How does a binder grip a surface where long, positively charged side chains lie among aromatic rings, small nonpolar groups and exposed backbone? It must cover the greasy parts while compensating the polar ones for the water they lose. That is the problem at this site on the ribonuclease P protein component from Eubacteriales.

Target sequence: MTRTTALTENREFKRAYARGKTRAGKYLAVYCFRNRRNAGVNRYGLTVSKKVGNAVQRNRAKRLLRESLRLLEPRMKTGYDLVLVARTRILGARCQQVQSAMEEIFTEFGLIEGPRHD

Starting binder, a nanobody of 117 residues: QVQLVESGGGLVQAGDSLRLSCAASGRTSDDLNMGWFRQAPGKERERVASIIDLIDFTDYADSVKGRFTISRDNAKRTLYLQMNTLKPEDTAVYYCAARYNGDHYYWGQGTQVTVSS

Predicted complex (target, then binder):
């Protein structure tokens, strides 16, 4: 999707941590910073610490976060920097569980628009 | 809901060290931005140091970098501020804080630190 691009600088991650709003769920935490320079886009970063597991496990965690974000992106408001942080419990999760947890967090931030599918 | 109780303040001489503690209870988690703020008489409250345990993040005000160290012991639910090489300008009431949902803070009652020359 063209509405979401990656954060590229360490200072952007630090800004989201220091100044952003946070919400956490079972599988992830999200740090959300309003960035007025993001015209029509969101920017995102993924953080998976060594505490989560080995390289294979961390790569799986990144894939789960990235896939969930990709599926939700069409419904998201733009203008934000988002840092998605894996929690250790993500290792036992399926993609749908991660997506549902992420959607709940985005709803709490007011980032998801329009009616939900029931 | 987070409850925060500071301790460890006192009167010390310039150049001394002092360690502040903050006992945290309630809904504390490793993703919260916790920290120390201070307020000198007649001045606005300012951030001194922040920590987020989940991501091993720490940040310091320029005025205290290299002298102060923030740390957290999750087993004891305690936040620390190690203050070295104290200066008279460090004199303030020090507050433990936890930032929930961006702009909302839970505050402790504060502990006085006085640094005499």
């Amino acid at each position: 999707m063209t509405r979401t691009t990656a954060l590229t600088e360490n200072r952007e991650f630090k800004r989201a941590y220091a100044r952003g709003k946070t919400r956490a769920g079972k599988y992830l935490a999200v740090y959300c910073f309003r960035n007025r320079r993001n015209a029509g886009v969101n920017r995102y970063g993924l953080t998976v610490s060594k505490k989560v597991g080995n390289a294979v496990q961390r790569n799986r965690a990144k894939r789960l976060l990235r896939e969930s974000l990709r599926l939700l992106e069409p419904r998201m408001k733009t203008g934000y920097d988002l840092v998605l942080v894996a929690r250790t419990r993500i290792l036992g999760a399926r993609c749908q569980q991660v997506q549902s947890a992420m959607e709940e967090i985005f709803t709490e931030f007011g980032l998801i628009e329009g009616p939900r599918h029931d | 809901q987070v409850q925060l109780v500071e301790s460890g303040g006192g009167l010390v001489q310039a150049g001394d060290s002092l360690r502040l503690s903050c006992a945290a209870s309630g809904r504390t988690s490793d993703d919260l931005n916790m920290g120390w703020f201070r307020q000198a008489p007649g001045k606005e409250r300012e951030r001194v140091a922040s920590i987020i345990d989940l991501i091993d993040f720490t940040d310091y005000a320029d005025s205290v970098k290299g002298r102060f160290t923030i740390s957290r012991d999750n087993a004891k639910r305690t936040l620390y501020l190690q203050m070295n090489t104290l200066k008279p300008e460090d004199t303030a009431v020090y507050y433990c804080a936890a930032r929930y949902n961006g702009d909302h803070y839970y505050w402790g009652q504060g502990t006085q630190v006085t640094v005499s020359s």

All structures and binding effects here come from computer prediction, not from experiment. Residues are numbered sequentially along each chain, not by an antibody scheme, and CDR1, CDR2 and CDR3 are the nanobody's binding loops. Each trial mutates the reference, meaning the best binder so far, and is judged against it.

Trial 1. What does leucine in place of Ile55 do to affinity for the target?

Prediction: Lowers it. Either side chain at this CDR2 position rests against target Tyr17 and Val85, but contacts shift elsewhere. Binder Asp31 loses its backbone hydrogen bond to target Tyr31, and binder Asn33 switches from the backbone of target Tyr17 to Tyr31. Moving the side chain's branch point may reseat the loops, at a cost that a new salt bridge from binder Asp56 to target Lys50 does not repay.

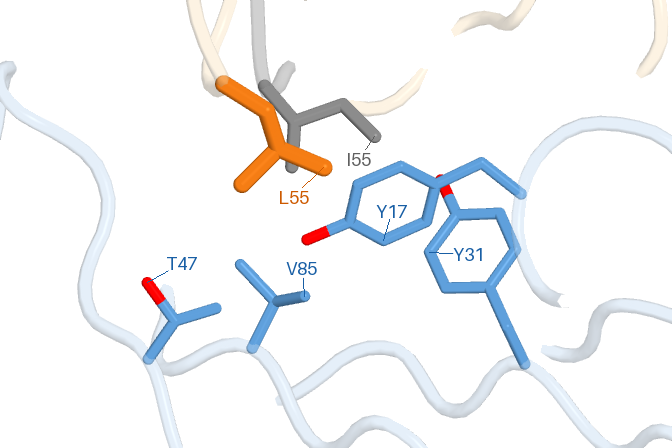
Leucine (orange) in place of Ile55 (gray), with target Tyr17, Tyr31, Thr47 and Val85 (blue). Here and below, any dashes link polar atoms that lie close in one sampled model; a bond that most other predictions lack is treated as absent in the text.

Trial 2. In what direction, if any, would threonine in place of Leu54, leucine in place of Ile55 and isoleucine in place of Arg99 move binding?

Prediction: Sharply downward. In the reference, binder Leu54 touches target Val85, while Arg99 in CDR3 hydrogen bonds to the backbone of target Ala18 and Gly20, which an isoleucine side chain cannot do. The mutant cannot be placed reliably on the target, so its contacts are unknown and no single mutation can be blamed.

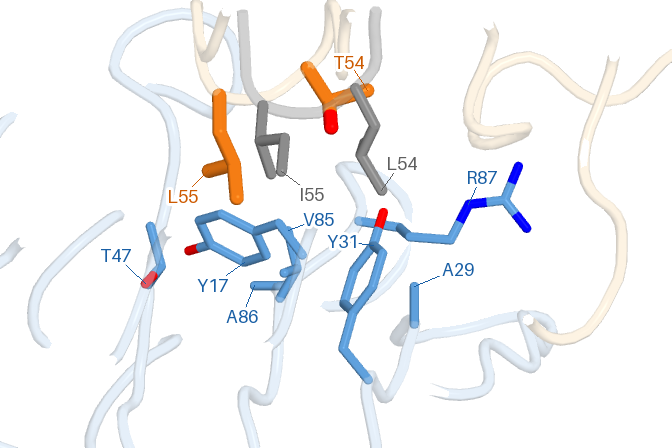
Threonine in place of Leu54 and leucine in place of Ile55, with target Tyr17, Val85 and Arg87.

Trial 3. Briefly: phenylalanine in place of Ile52, and binding?

Prediction: Impairs it. The CDR2 isoleucine lies against target Tyr17 and Tyr31. The ring keeps Tyr17 but trades Tyr31 for Ala18, and the CDR1 hydrogen bonds rearrange as in trial 1. The extra bulk probably fits poorly beside the target's tyrosines.

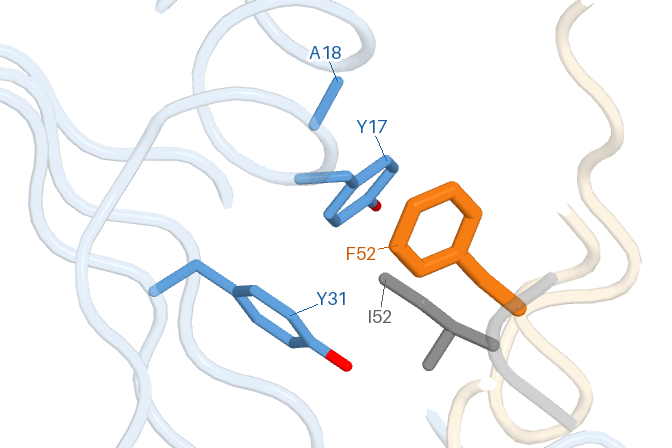
Phenylalanine in place of Ile52, with target Tyr17, Ala18 and Tyr31.

Trial 4. Does aspartate in place of Asn101 make the nanobody less effective at binding?

Prediction: Yes, less effective. This CDR3 residue's hydrogen bond to target Arg23 becomes a salt bridge, yet binder Asp31 and Asn33 lose their hydrogen bonds to target Tyr31 and Tyr17, respectively. Pairing charges means partly stripping them of water, so the bridge may gain too little to cover those losses.

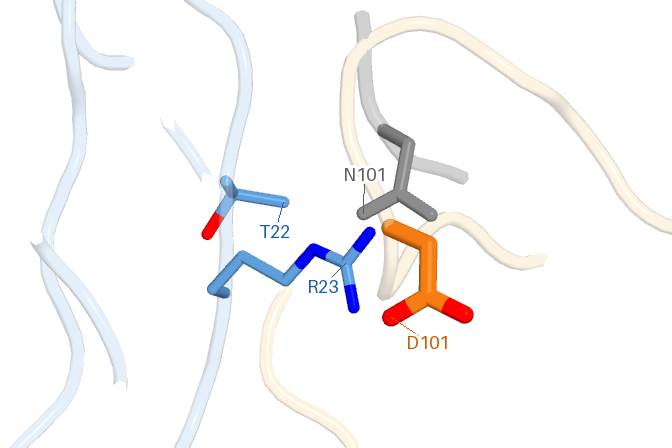
Aspartate in place of Asn101, with target Thr22 and Arg23.

Trial 5. Which bin fits glutamate in place of Asp30, tyrosine in place of Asn33 and threonine in place of Ile55: stronger binder, weaker binder or no change?

Prediction: Stronger binder. Glu30 preserves the salt bridge to target Arg87. Tyr33 gives up a hydrogen bond to the target backbone and lies against target Tyr17 and Ala18. Thr55 keeps target Val85 and exchanges Tyr17 for Thr47. In CDR1, Leu32 also takes over from Asp31 in contacting target Ala24 and Tyr31. Broader nonpolar contact may explain the gain, though no mutation is tested alone. All three enter the reference.

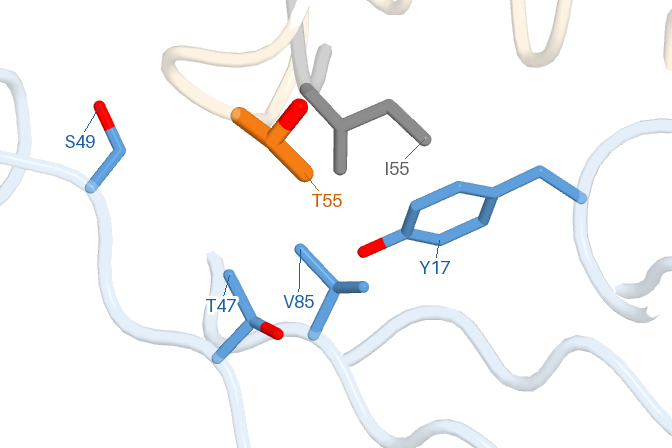
Threonine in place of Ile55, with target Tyr17, Thr47, Ser49 and Val85.

Trial 6. What does tyrosine in place of Asp103 do to affinity?

Prediction: Raises it. The CDR3 aspartate touches target Lys21 without forming a salt bridge, whereas tyrosine covers both Lys21 and Gly20. A flat ring plausibly suits the bare backbone of glycine and the hydrocarbon stem of lysine. Tyr103 joins the reference.

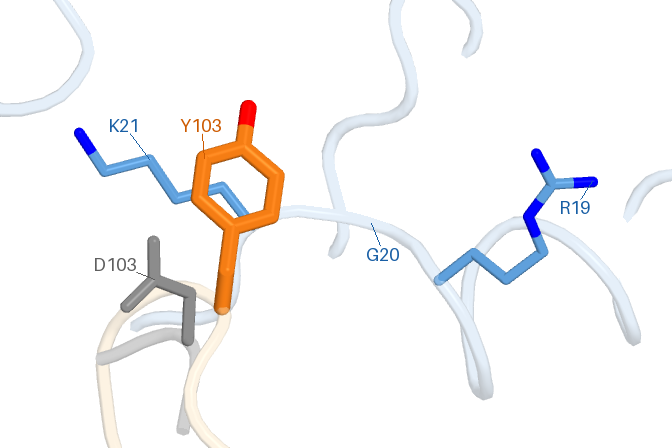
Tyrosine in place of Asp103, with target Arg19, Gly20 and Lys21.

Trial 7. In what direction, if any, would tyrosine in place of Leu54 move binding?

Prediction: Steeply downward. Leucine makes nonpolar contact with target Val85, while tyrosine instead leans on target Arg87 and hydrogen bonds to it. Backbone hydrogen bonds from binder Asp53 to target Lys51 and from binder Tyr100 to target Thr22 also disappear, suggesting that the larger residue disturbs the fit well beyond its own site.

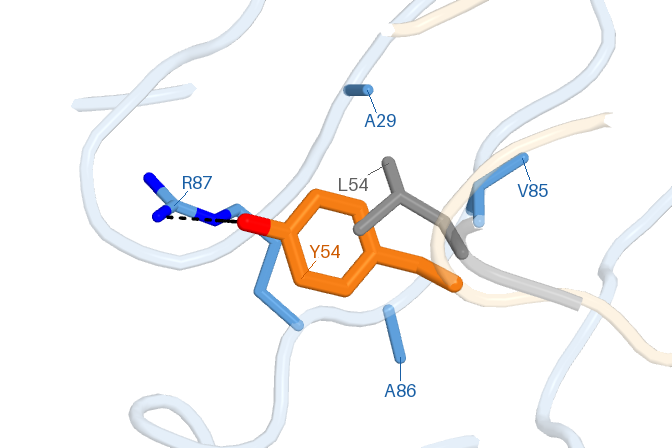
Tyrosine in place of Leu54, with target Ala29, Val85, Ala86 and Arg87.

Trial 8. Briefly: methionine in place of Ile52, and binding?

Prediction: Impairs it. Isoleucine in the current reference touches target Tyr17, and methionine reaches Tyr31 as well. However, binder Leu32 leaves target Arg23, and binder Tyr100 and Gly102 lose backbone hydrogen bonds to target Thr22. The longer, more flexible chain may win its extra contact at the other loops' expense.

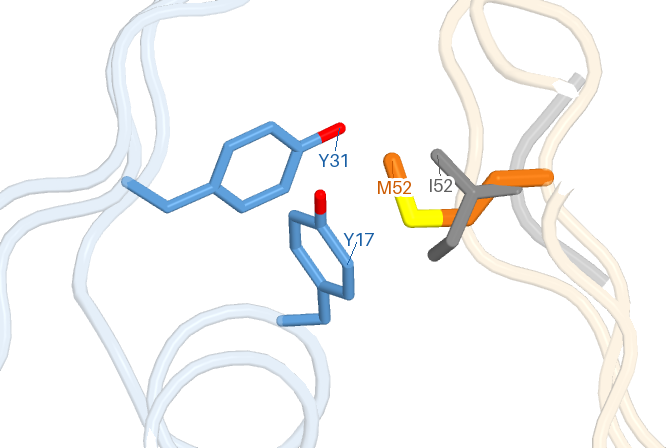
Methionine in place of Ile52, with target Tyr17 and Tyr31.

Trial 9. Does threonine in place of Ile52 make the nanobody less effective at binding?

Prediction: Yes, far less effective. Contact with target Tyr17 survives, but binder Asp53 moves its backbone hydrogen bond from target Lys51 to Lys50, and binder Thr55 leaves target Thr47. Threonine branches as isoleucine does, so a likely problem is its hydroxyl, which is costly to bury without a partner.

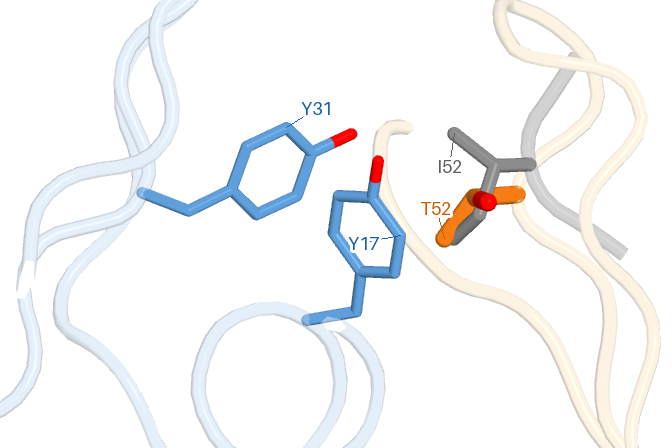
Threonine in place of Ile52, with target Tyr17 and Tyr31.

Trial 10. Where does tyrosine in place of Gly102 belong: stronger binder, weaker binder or no change?

Prediction: Weaker binder. Tyrosine retains glycine's backbone hydrogen bonds to target Thr22, touches target Lys21 and hydrogen bonds to target Glu108. Nearby, though, binder Tyr100 loses its backbone bond to Thr22. Glycine may permit a CDR3 shape that matters more than the added contacts.

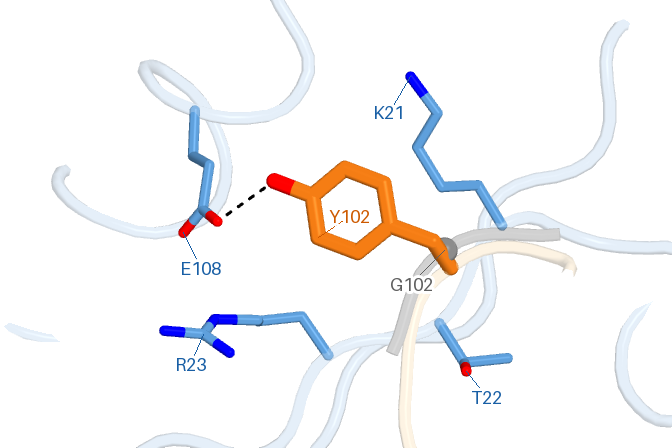
Tyrosine in place of Gly102, with target Lys21, Thr22, Arg23 and Glu108.

Trial 11. What do phenylalanine in place of Tyr33, threonine in place of Asp53 and arginine in place of Phe57 do to affinity?

Prediction: They lower it. Binder positions 33 and 53 keep their contacts. Phe57 lies against target Lys14 and Tyr17, and arginine abandons both for a hydrogen bond to target Asn10. Binder Thr55 also slides from target Thr47 and Val85 to Ser49. Replacing a ring with a positive charge near a lysine is the likeliest cause, but the trial does not isolate it.

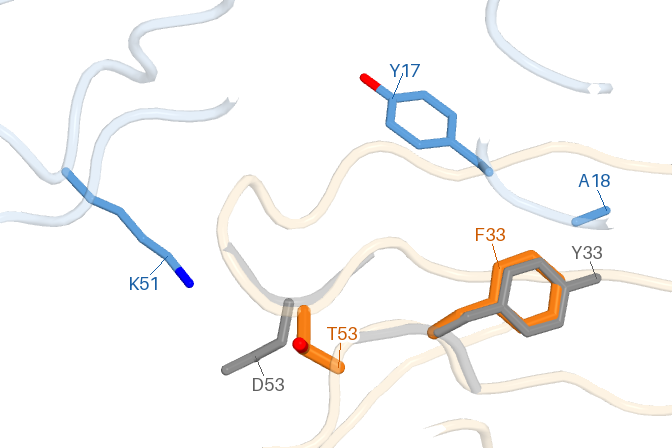
Phenylalanine in place of Tyr33 and threonine in place of Asp53, with target Tyr17, Ala18 and Lys51.

Trial 12. In what direction, if any, would valine in place of Ile52 move binding?

Prediction: Upward. Both residues touch target Tyr17, and the only new feature is a normally unfavorable approach of binder Arg47 to target Lys14, so the contacts do not explain the gain. Taken with phenylalanine, methionine and threonine, the result suggests that this position prefers something both compact and nonpolar. Val52 is carried forward.

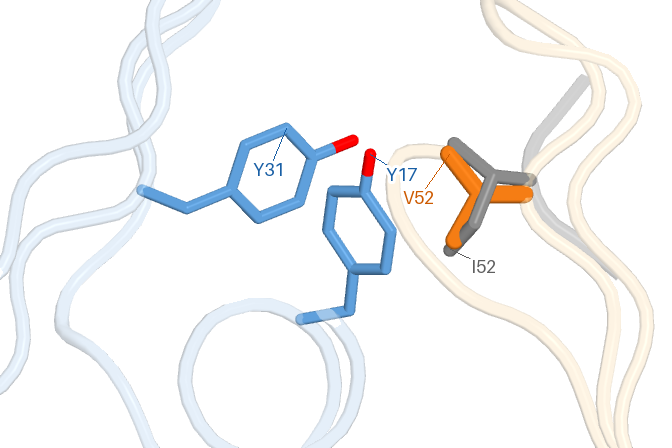
Valine in place of Ile52, with target Tyr17 and Tyr31.

Trial 13. Briefly, how do phenylalanine in place of Glu30, tyrosine in place of Leu32 and histidine in place of Tyr105 affect binding?

Prediction: They impair it greatly. Phe30 forfeits the salt bridge to target Arg87 and finds no stable partner. Leu32 nestles among target Thr22, Arg23, Ala24 and Tyr31, whereas Tyr32 keeps only the Ala24 contact and the backbone hydrogen bond to Tyr31. His105 merely grazes target Ala18, whose backbone Tyr105 hydrogen bonds to. Each loss could contribute.

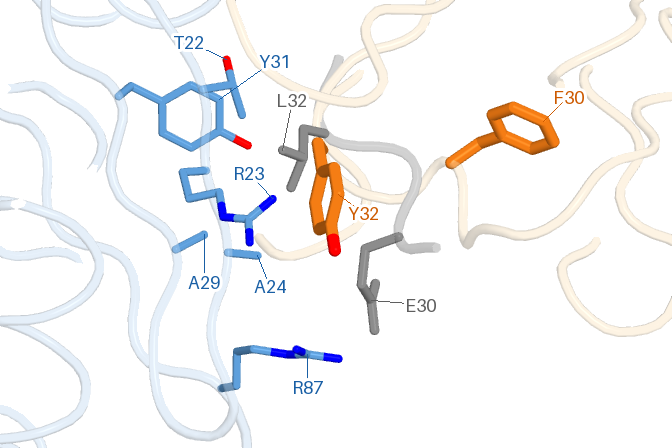
Phenylalanine in place of Glu30 and tyrosine in place of Leu32, with target Thr22, Arg23, Ala24, Tyr31 and Arg87.

Trial 14. Does isoleucine in place of Leu32 make the nanobody less effective at binding?

Prediction: Yes, much less effective. Isoleucine holds on to target Thr22 and Tyr31 but no longer reaches Arg23 or Ala24. Binder Arg47 moves away from the like charge of target Lys14, without rescuing the design. Since leucine and isoleucine are equally large and similarly greasy, shape appears to decide this position.

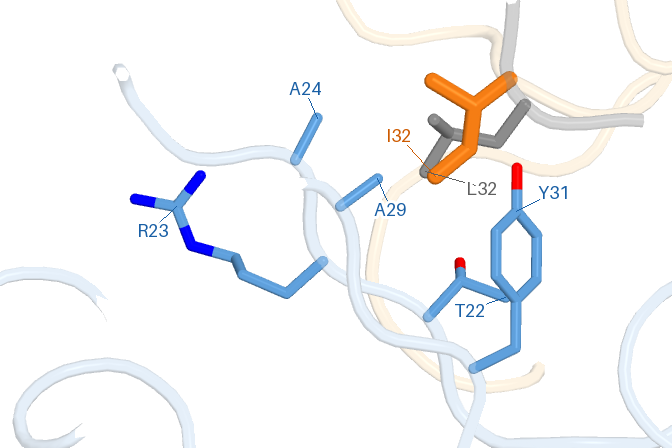
Isoleucine in place of Leu32, with target Thr22, Arg23, Ala24 and Tyr31.

Trial 15. Which bin fits proline in place of Asp53: stronger binder, weaker binder or no change?

Prediction: Stronger binder. Aspartate forms both a salt bridge and a backbone hydrogen bond with target Lys51, and proline keeps only the latter. Contacts alone do not account for the improvement. Proline restricts backbone rotation and may hold CDR2 in a suitable shape. Pro53 enters the reference.

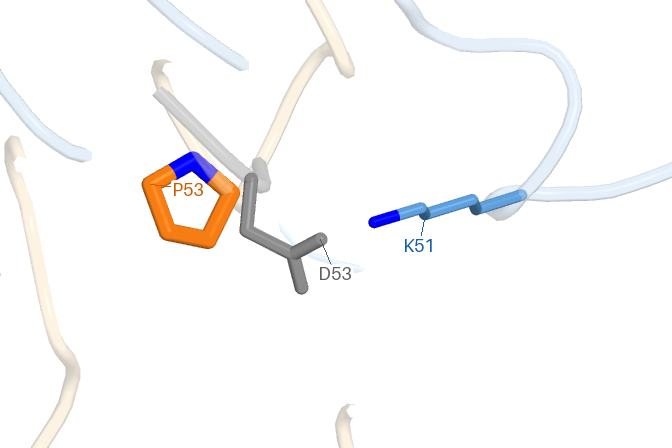
Proline in place of Asp53, with target Lys51.

Trial 16. What does valine in place of Arg99 do to affinity?

Prediction: Lowers it. Arginine hydrogen bonds to the backbone of target Tyr17, Ala18 and Gly20, where a helix ends, while valine only brushes Ala18. CDR1 contacts also shift, and binder Glu30 loses its salt bridge to target Arg87. The carbonyls exposed at this helix end probably call for a long hydrogen bond donor.

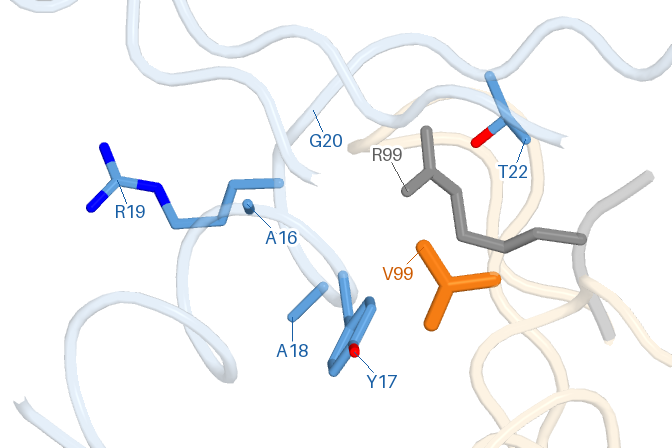
Valine in place of Arg99, with target Tyr17, Ala18, Arg19 and Gly20.

The best design overall is the reference from trial 15, predicted to bind far better than the start. It carries the new residues Glu30, Tyr33, Val52, Pro53, Thr55 and Tyr103.

Final sequence: QVQLVESGGGLVQAGDSLRLSCAASGRTSEDLYMGWFRQAPGKERERVASIVPLTDFTDYADSVKGRFTISRDNAKRTLYLQMNTLKPEDTAVYYCAARYNGYHYYWGQGTQVTVSS

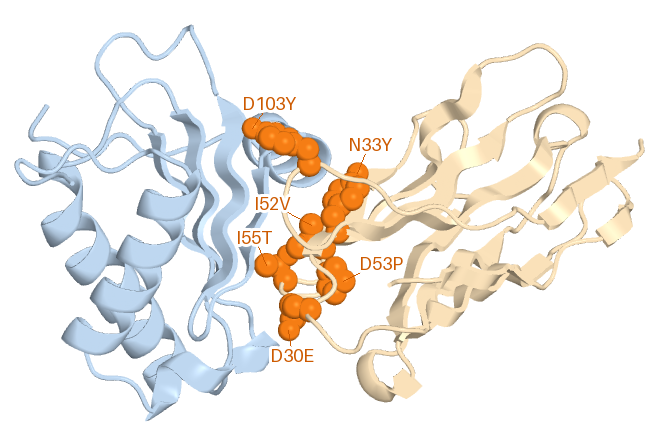
The final complex, with the target pale blue, the binder pale orange and the side chains that differ from the start as orange spheres.

For this target, the predictions favor closely fitted nonpolar contacts: binder Leu32 against target Thr22 through Ala24 and Tyr31, a compact Val52 on target Tyr17, and Leu54 on target Val85. Rings at binder positions 33 and 57 also meet target Tyr17, and Thr55 meets target Thr47 and Val85, though these choices are tested only in combinations. Proline is favored at binder position 53.

In CDR3, the predictions favor arginine at 99 for the target's helix end, glycine at 102 beside target Thr22, and tyrosine at 103 over target Gly20 and Lys21. In the final model, binder Glu30, Asp56 and Asp59 pair with target Arg87, Lys51 and Lys14, respectively.

The predictions argue against long, bulky or polar residues at binder position 52, isoleucine at 32, leucine at 55, tyrosine at 54 or 102, aspartate at 101, and a short nonpolar residue at 99. Even on this positively charged surface, they favor preserving shape and backbone hydrogen bonds over adding a salt bridge at their expense.